The starting design was a nanobody that sat with all three CDR loops, and part of its framework, against a HicB family antitoxin from a type II toxin-antitoxin system of an Omnitrophica bacterium.

Target: MPNTIEIDGFEAAINYDSDLKMFRGEFLGMNGGVDFYARDSEDLEKEALLSLKVFFQMCQEDGVKPQKTD

Starting nanobody: EVQLVESGGGLVQPGGSLRLSCAASDYSFIPIFMGWYRQAPGKGREFVAAIFLSGRKYYADSVKGRFTISRDNSKNTVYLQMNSLRAEDTAVYYCAAHFVYLEDSLYWGQGTQVTVSS

Here is the predicted structure of the unmutated complex.
Amino acid sequence: MPNTIEIDGFEAAINYDSDLKMFRGEFLGMNGGVDFYARDSEDLEKEALLSLKVFFQMCQEDGVKPQKTD
Amino acid sequence: EVQLVESGGGLVQPGGSLRLSCAASDYSFIPIFMGWYRQAPGKGREFVAAIFLSGRKYYADSVKGRFTISRDNSKNTVYLQMNSLRAEDTAVYYCAAHFVYLEDSLYWGQGTQVTVSS
């Protein structure tokens, strides 16, 4: 079963990374890497929102659409 | 490409202090997290401390109160201040980071040796 959550209208997959010993999330369907990490699951949404904001800013600066079309 | 460079390791007596630094080679990438891991001979790699994009900090229980992680975002540099060092802190310390925008890009430094010996 995929562990996905919706954050700010965007879908992210969540897994525990045993090598790093922390949660790792990744937004799906994006034109670039949008990852976030937290040791506590309660911090995941906050880290995700910040990562997403940085990603959108970089896309704007590069002239790249943030989400993949279709 | 981004490279992580650790420095500040060395030999120190029990009760001493060291300050580790880890710098990213390219300031144009924003770190999602930066952290420290360590590996003693014959042991698995152990989490030590991390600082996340939000500024949230975490420490392994074995170092809490003795180690302090901090960062300088203008230089993409993370520091680990290690106080009250013990023999059990002896290990190679590795810096790890993942950066926004770079797909599947987890980076590890080559490590810096910390030896605590009387």

With each chain numbered sequentially rather than by an antibody scheme, CDR1 lay across the target strand carrying Asp35 and Tyr37. CDR2 met the acidic patch of Asp40, Asp43 and Glu47, CDR3 reached the loop at Gly33 and the helix around Phe55, and the framework gathered around target Leu20. All structures and outcomes here were predicted by computer, and none was tested experimentally.

Introducing Ile32Tyr and Phe33Tyr into CDR1 gave a large decline in predicted binding. Binder Ile32 had rested on target Asp35, Phe36 and Tyr37, and binder Phe33 on Leu20, Met22 and Tyr37. The variant could not be placed reliably. Extra bulk or buried hydroxyls may have been responsible, but neither substitution could be singled out.

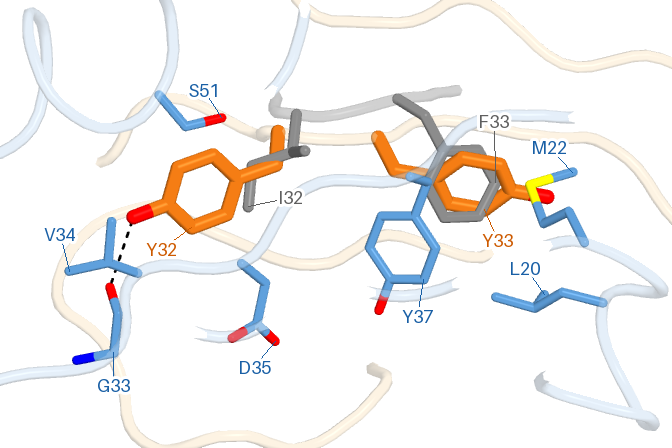
Ile32Tyr and Phe33Tyr near target Leu20, Met22, Asp35 and Tyr37, with old side chains gray, new ones orange and target residues blue. Here and below, any dashes link polar atoms that lie close in one sampled model; the text counts only contacts that most of the models share.

With Arg56Asp in CDR2, modelled binding came out far weaker than for the running best, still the starting design. The arginine had formed salt bridges with target Asp40 and Asp43, and without it no dependable pose emerged. Aspartate probably turned that attraction into repulsion.

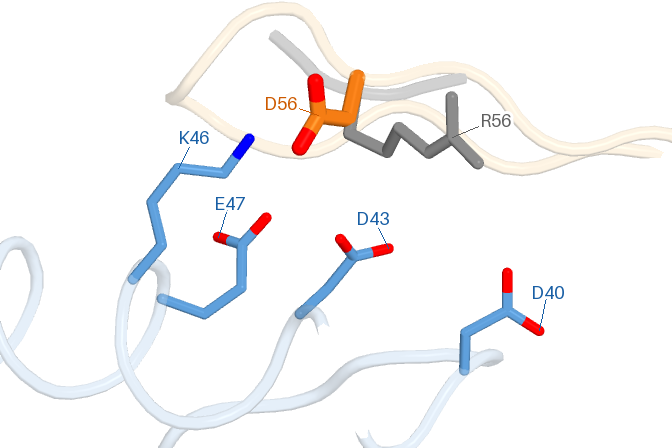
Arg56Asp laid onto the earlier pose, near target Asp40 and Asp43.

The variant with Tyr58Phe and Asp104Glu was predicted to engage the target far less strongly than the running best did. In CDR2, Tyr58 had leaned on target Arg39 and Asp40 and hydrogen-bonded to Asp40 and Asp43, whereas Asp104 in CDR3 had no lasting contact. The new pose was uncertain, and either substitution could have contributed.

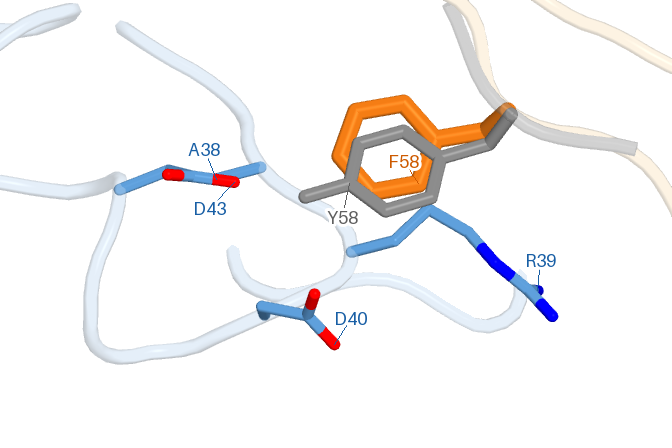
Tyr58Phe laid onto the earlier pose, near target Arg39, Asp40 and Asp43.

For Tyr58Phe alone, computed affinity was diminished versus the running best, though less severely. Again the placement was unsure. Phenylalanine lacks only the hydroxyl, which suggested that a purely nonpolar side chain was a poor match for this charged patch.

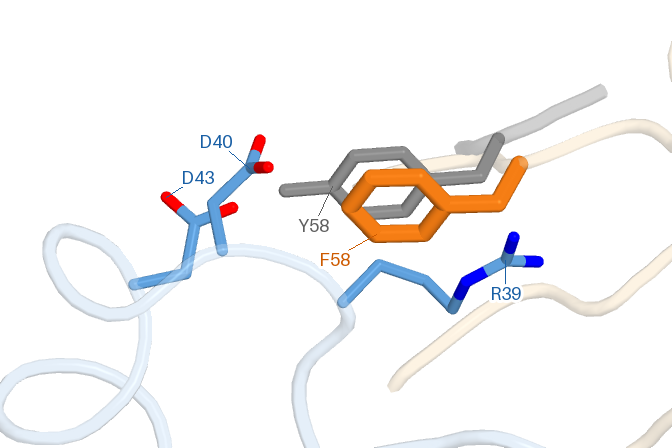
Tyr58Phe beside target Arg39, Asp40 and Asp43.

Against the running best, Val100Ile in CDR3 likely tied on predicted binding. Isoleucine kept the valine's contacts with target Val54 and Phe55 and added Ser51. However, binder Ile32 lost touch with target Phe36, and binder Leu53 lost its backbone hydrogen bond to Glu47. These changes may have cancelled, and the starting design stayed.

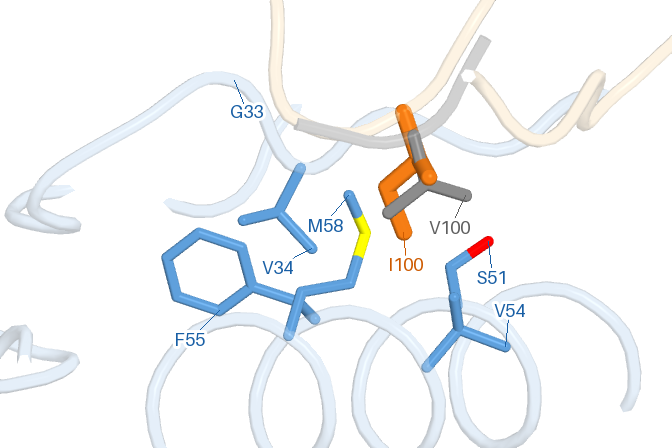
Val100Ile among target Ser51, Val54 and Phe55.

Introducing His98Asp and Glu103Arg into CDR3 brought an improvement in predicted binding, and both were carried forward. Like the histidine, Asp98 hydrogen-bonded to target Tyr37, although it put a negative charge near Asp35. Arg103 kept the glutamate's bond to the backbone of target Gly32, added one to that of Met30, and formed a salt bridge with Glu26, despite lying near Lys68. Those additions offered a plausible explanation, but neither substitution was tried alone.

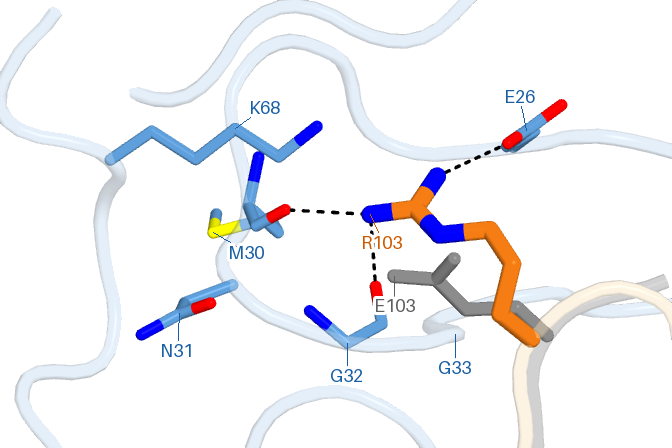
Glu103Arg near target Glu26, Met30, Gly32 and Lys68.

With Leu53Trp and Asp98Arg, computed binding came out far weaker than for the new running best. Leu53 in CDR2 had fitted against target Leu50 and Ser51, while binder Asp98 had bonded to Tyr37. No convincing pose remained. Arginine might have been expected to suit target Asp35, but either large side chain may have crowded the interface.

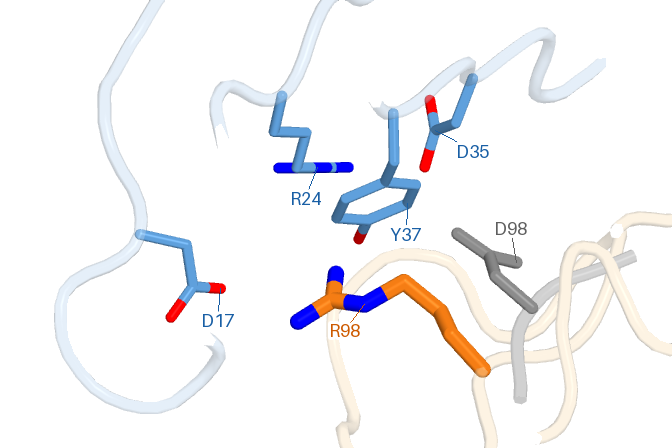
Asp98Arg near target Arg24, Asp35 and Tyr37.

The variant with Ser28Asp and Tyr101Asn engaged the target less strongly in the prediction than the running best did. Tyr101 in CDR3 had paired backbones with target Gly33, nestled against Phe55, Met58 and Cys59, and hydrogen-bonded to Asp62. Asparagine only grazed Gly33 and Met58. In CDR1, Asp28 lost the serine's faint contact with Met58. Removing the ring seemed the likelier cause, though it was not isolated.

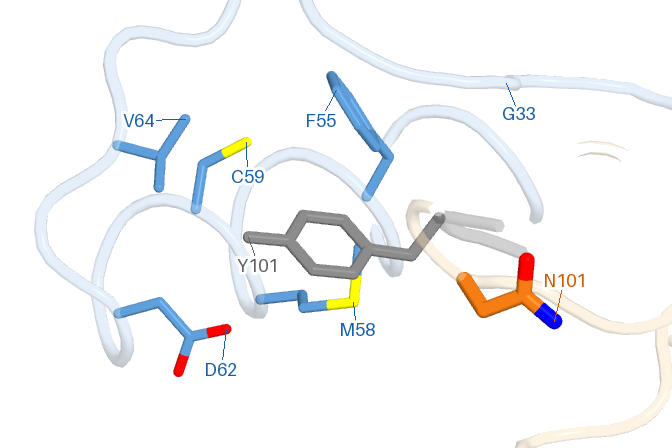
Tyr101Asn among target Gly33, Phe55, Met58 and Asp62.

For Ser54His with Tyr101Lys, predicted affinity was greatly diminished versus the running best. In CDR2, His54 still hydrogen-bonded to target Glu47 but lost the serine's backbone bond to it and its contact with Lys46. Lys101 kept the backbone pairing and gained a salt bridge with target Asp62, but no longer reached Cys59. The new charge pair apparently could not offset the combined losses.

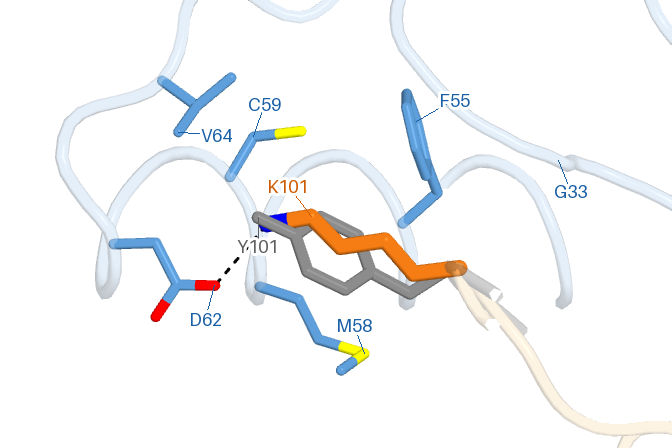
Tyr101Lys near target Phe55, Met58, Cys59 and Asp62.

Against the running best, Phe52Asp with Asp98Glu likely lost heavily on modelled binding. Phe52 in CDR2 had covered target Met22, Tyr37, Ala38 and Glu47, and the variant found no trustworthy pose. Swapping that ring for a charge was probably costly, though the longer acid at binder position 98 may also have mattered.

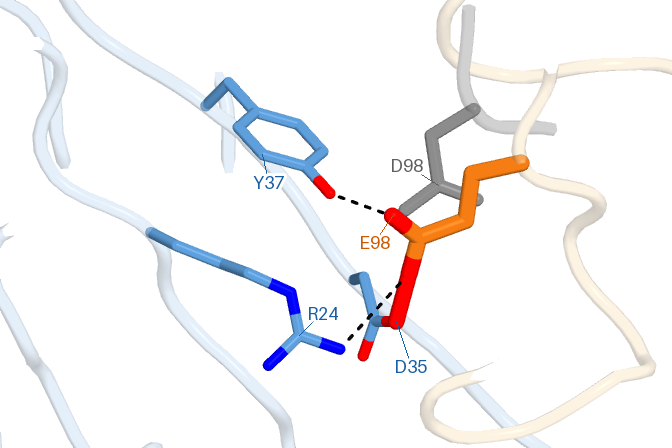
Asp98Glu beside target Arg24, Asp35 and Tyr37.

Introducing Tyr58Asp produced an improvement in computed binding, and this design became the running best. Aspartate stayed against target Arg39 but gave up the tyrosine's hydrogen bonds and sat near the like-charged Asp40. Binder Arg56 meanwhile gained packing against Asp43. Attraction to Arg39, which phenylalanine could not offer, may have helped, but the contacts did not clearly explain the gain.

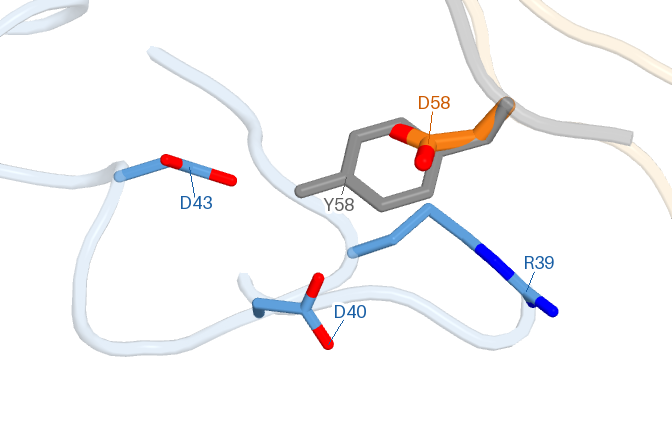
Tyr58Asp beside target Arg39, Asp40 and Asp43.

With Ala50Ser and Asp98Tyr, predicted binding came out far weaker than for the running best. Position 50 in CDR2 only brushed the target before and after. Tyr98 lay against target Asp35 and Tyr37, trading the hydrogen bond to Tyr37 for one to the Asp35 backbone. Binder Ile30 lost Val54, and binder Ile32 lost Asp35 and Phe36, so the ring may have displaced CDR1.

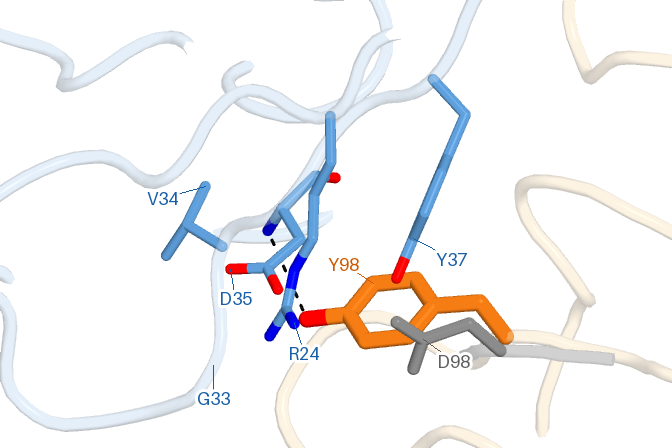
Asp98Tyr near target Val34, Asp35 and Tyr37.

The variant with Ser54Val and Tyr101Phe was modelled as engaging the target less strongly than the running best did. Each substitution removed a hydroxyl. Binder Val54 reached target Leu50 but lost the side-chain hydrogen bond to Glu47, while Phe101 kept Phe55 and Met58 but lost Cys59 and the bond to Asp62. Either loss could have explained the decline.

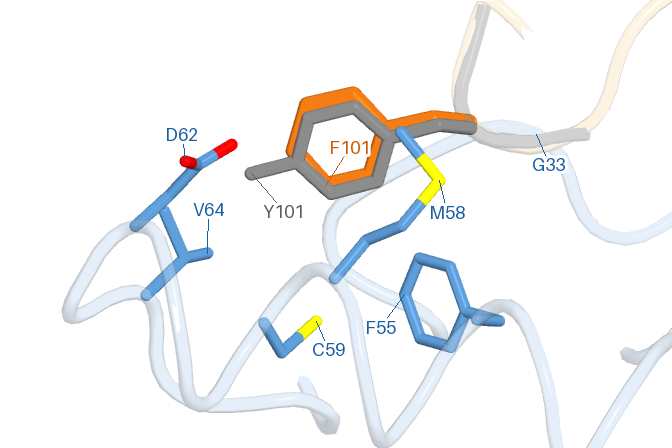
Tyr101Phe among target Phe55, Met58, Cys59 and Asp62.

For Ser28Arg with Ile32Ala, predicted affinity improved over the running best, and both CDR1 substitutions were kept. Where serine had skimmed target Met58, arginine lay against it and formed a salt bridge with Asp62. Alanine retained only target Tyr37 of the isoleucine's partners, and binder Phe33 regained a contact with Met22. The added charge, a roomier fit, or both may have helped.

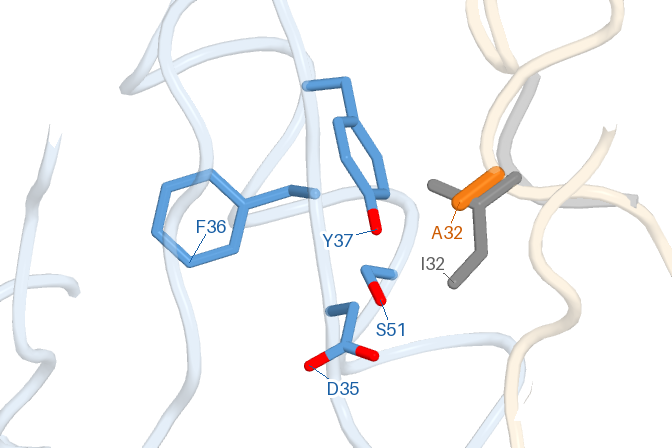
Ile32Ala near target Asp35, Phe36 and Tyr37.

Against this running best, Tyr101Asn with Leu102Thr likely lost on predicted binding. Asparagine held the backbone pairing with target Gly33 and touched Phe55 and Met58, but missed Cys59 and Asp62. Binder position 102 hardly met the target either way, while Arg28 and Arg103 shed contacts. The shorter side chain at 101 was again the probable cause.

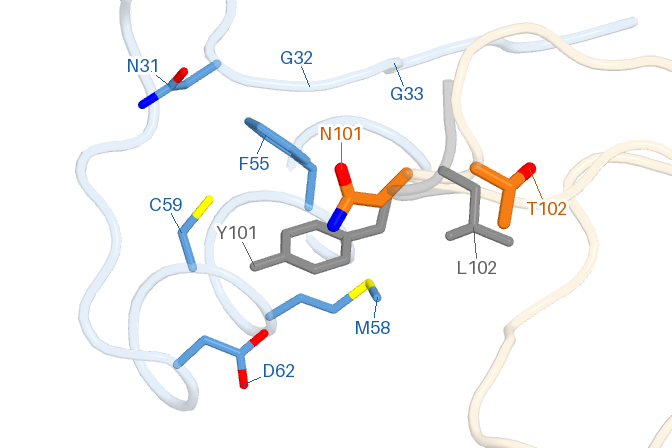
Tyr101Asn and Leu102Thr near target Gly33, Phe55, Met58 and Asp62.

Introducing Ile30Pro and Leu102Ile gave no real shift in computed binding, and neither was kept. Proline in CDR1 preserved the contact with target Val54 and added Met58, while Ile102, like leucine, only skimmed Gly33. Both positions appeared to tolerate these nonpolar replacements.

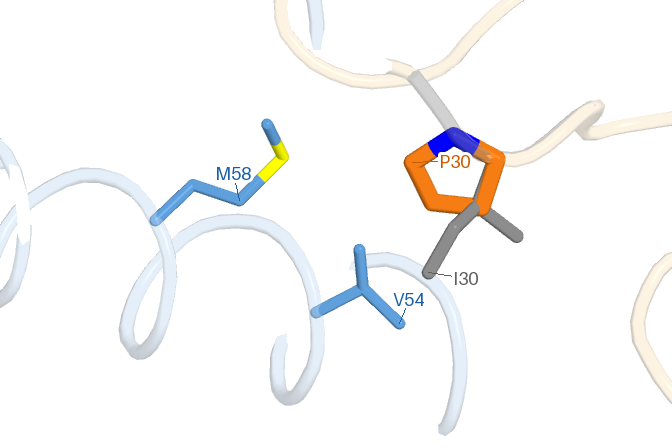
Ile30Pro beside target Val54 and Met58.

The best design overall carried Ser28Arg, Ile32Ala, Tyr58Asp, His98Asp and Glu103Arg. Its interface was confidently modelled, and it was predicted to bind far better than the start.

Final nanobody: EVQLVESGGGLVQPGGSLRLSCAASDYRFIPAFMGWYRQAPGKGREFVAAIFLSGRKDYADSVKGRFTISRDNSKNTVYLQMNSLRAEDTAVYYCAADFVYLRDSLYWGQGTQVTVSS

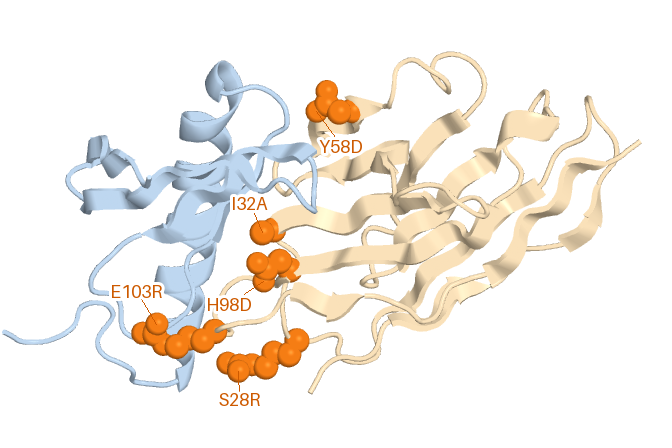
The final complex, with the target pale blue, the binder pale orange and side chains that differ from the start as orange spheres.

Taken together, the predictions favored a nonpolar center with charged edges. Binder Phe33 and Phe52 covered target Met22 and Tyr37, Leu53 and Val100 lay on the helix, and the binder's own Tyr37, Leu106 and Trp108 surrounded target Leu20. Around these, they favored arginine at binder position 56 facing Asp40 and Asp43, aspartate at 58 beside Arg39, serine at 54 bonding to Glu47, and tyrosine at 101, offering a ring to the helix and a hydroxyl to Asp62. Arginines at 28 and 103 and compact residues at 32 and 98 were also favored, although these, like positions 54 and 101, were only tested in pairs. The predictions argued against an acid at 56 or phenylalanine at 58 and, less certainly, against an acid at 52, replacing Tyr101, or adding bulk at 32, 53, 54 or 98.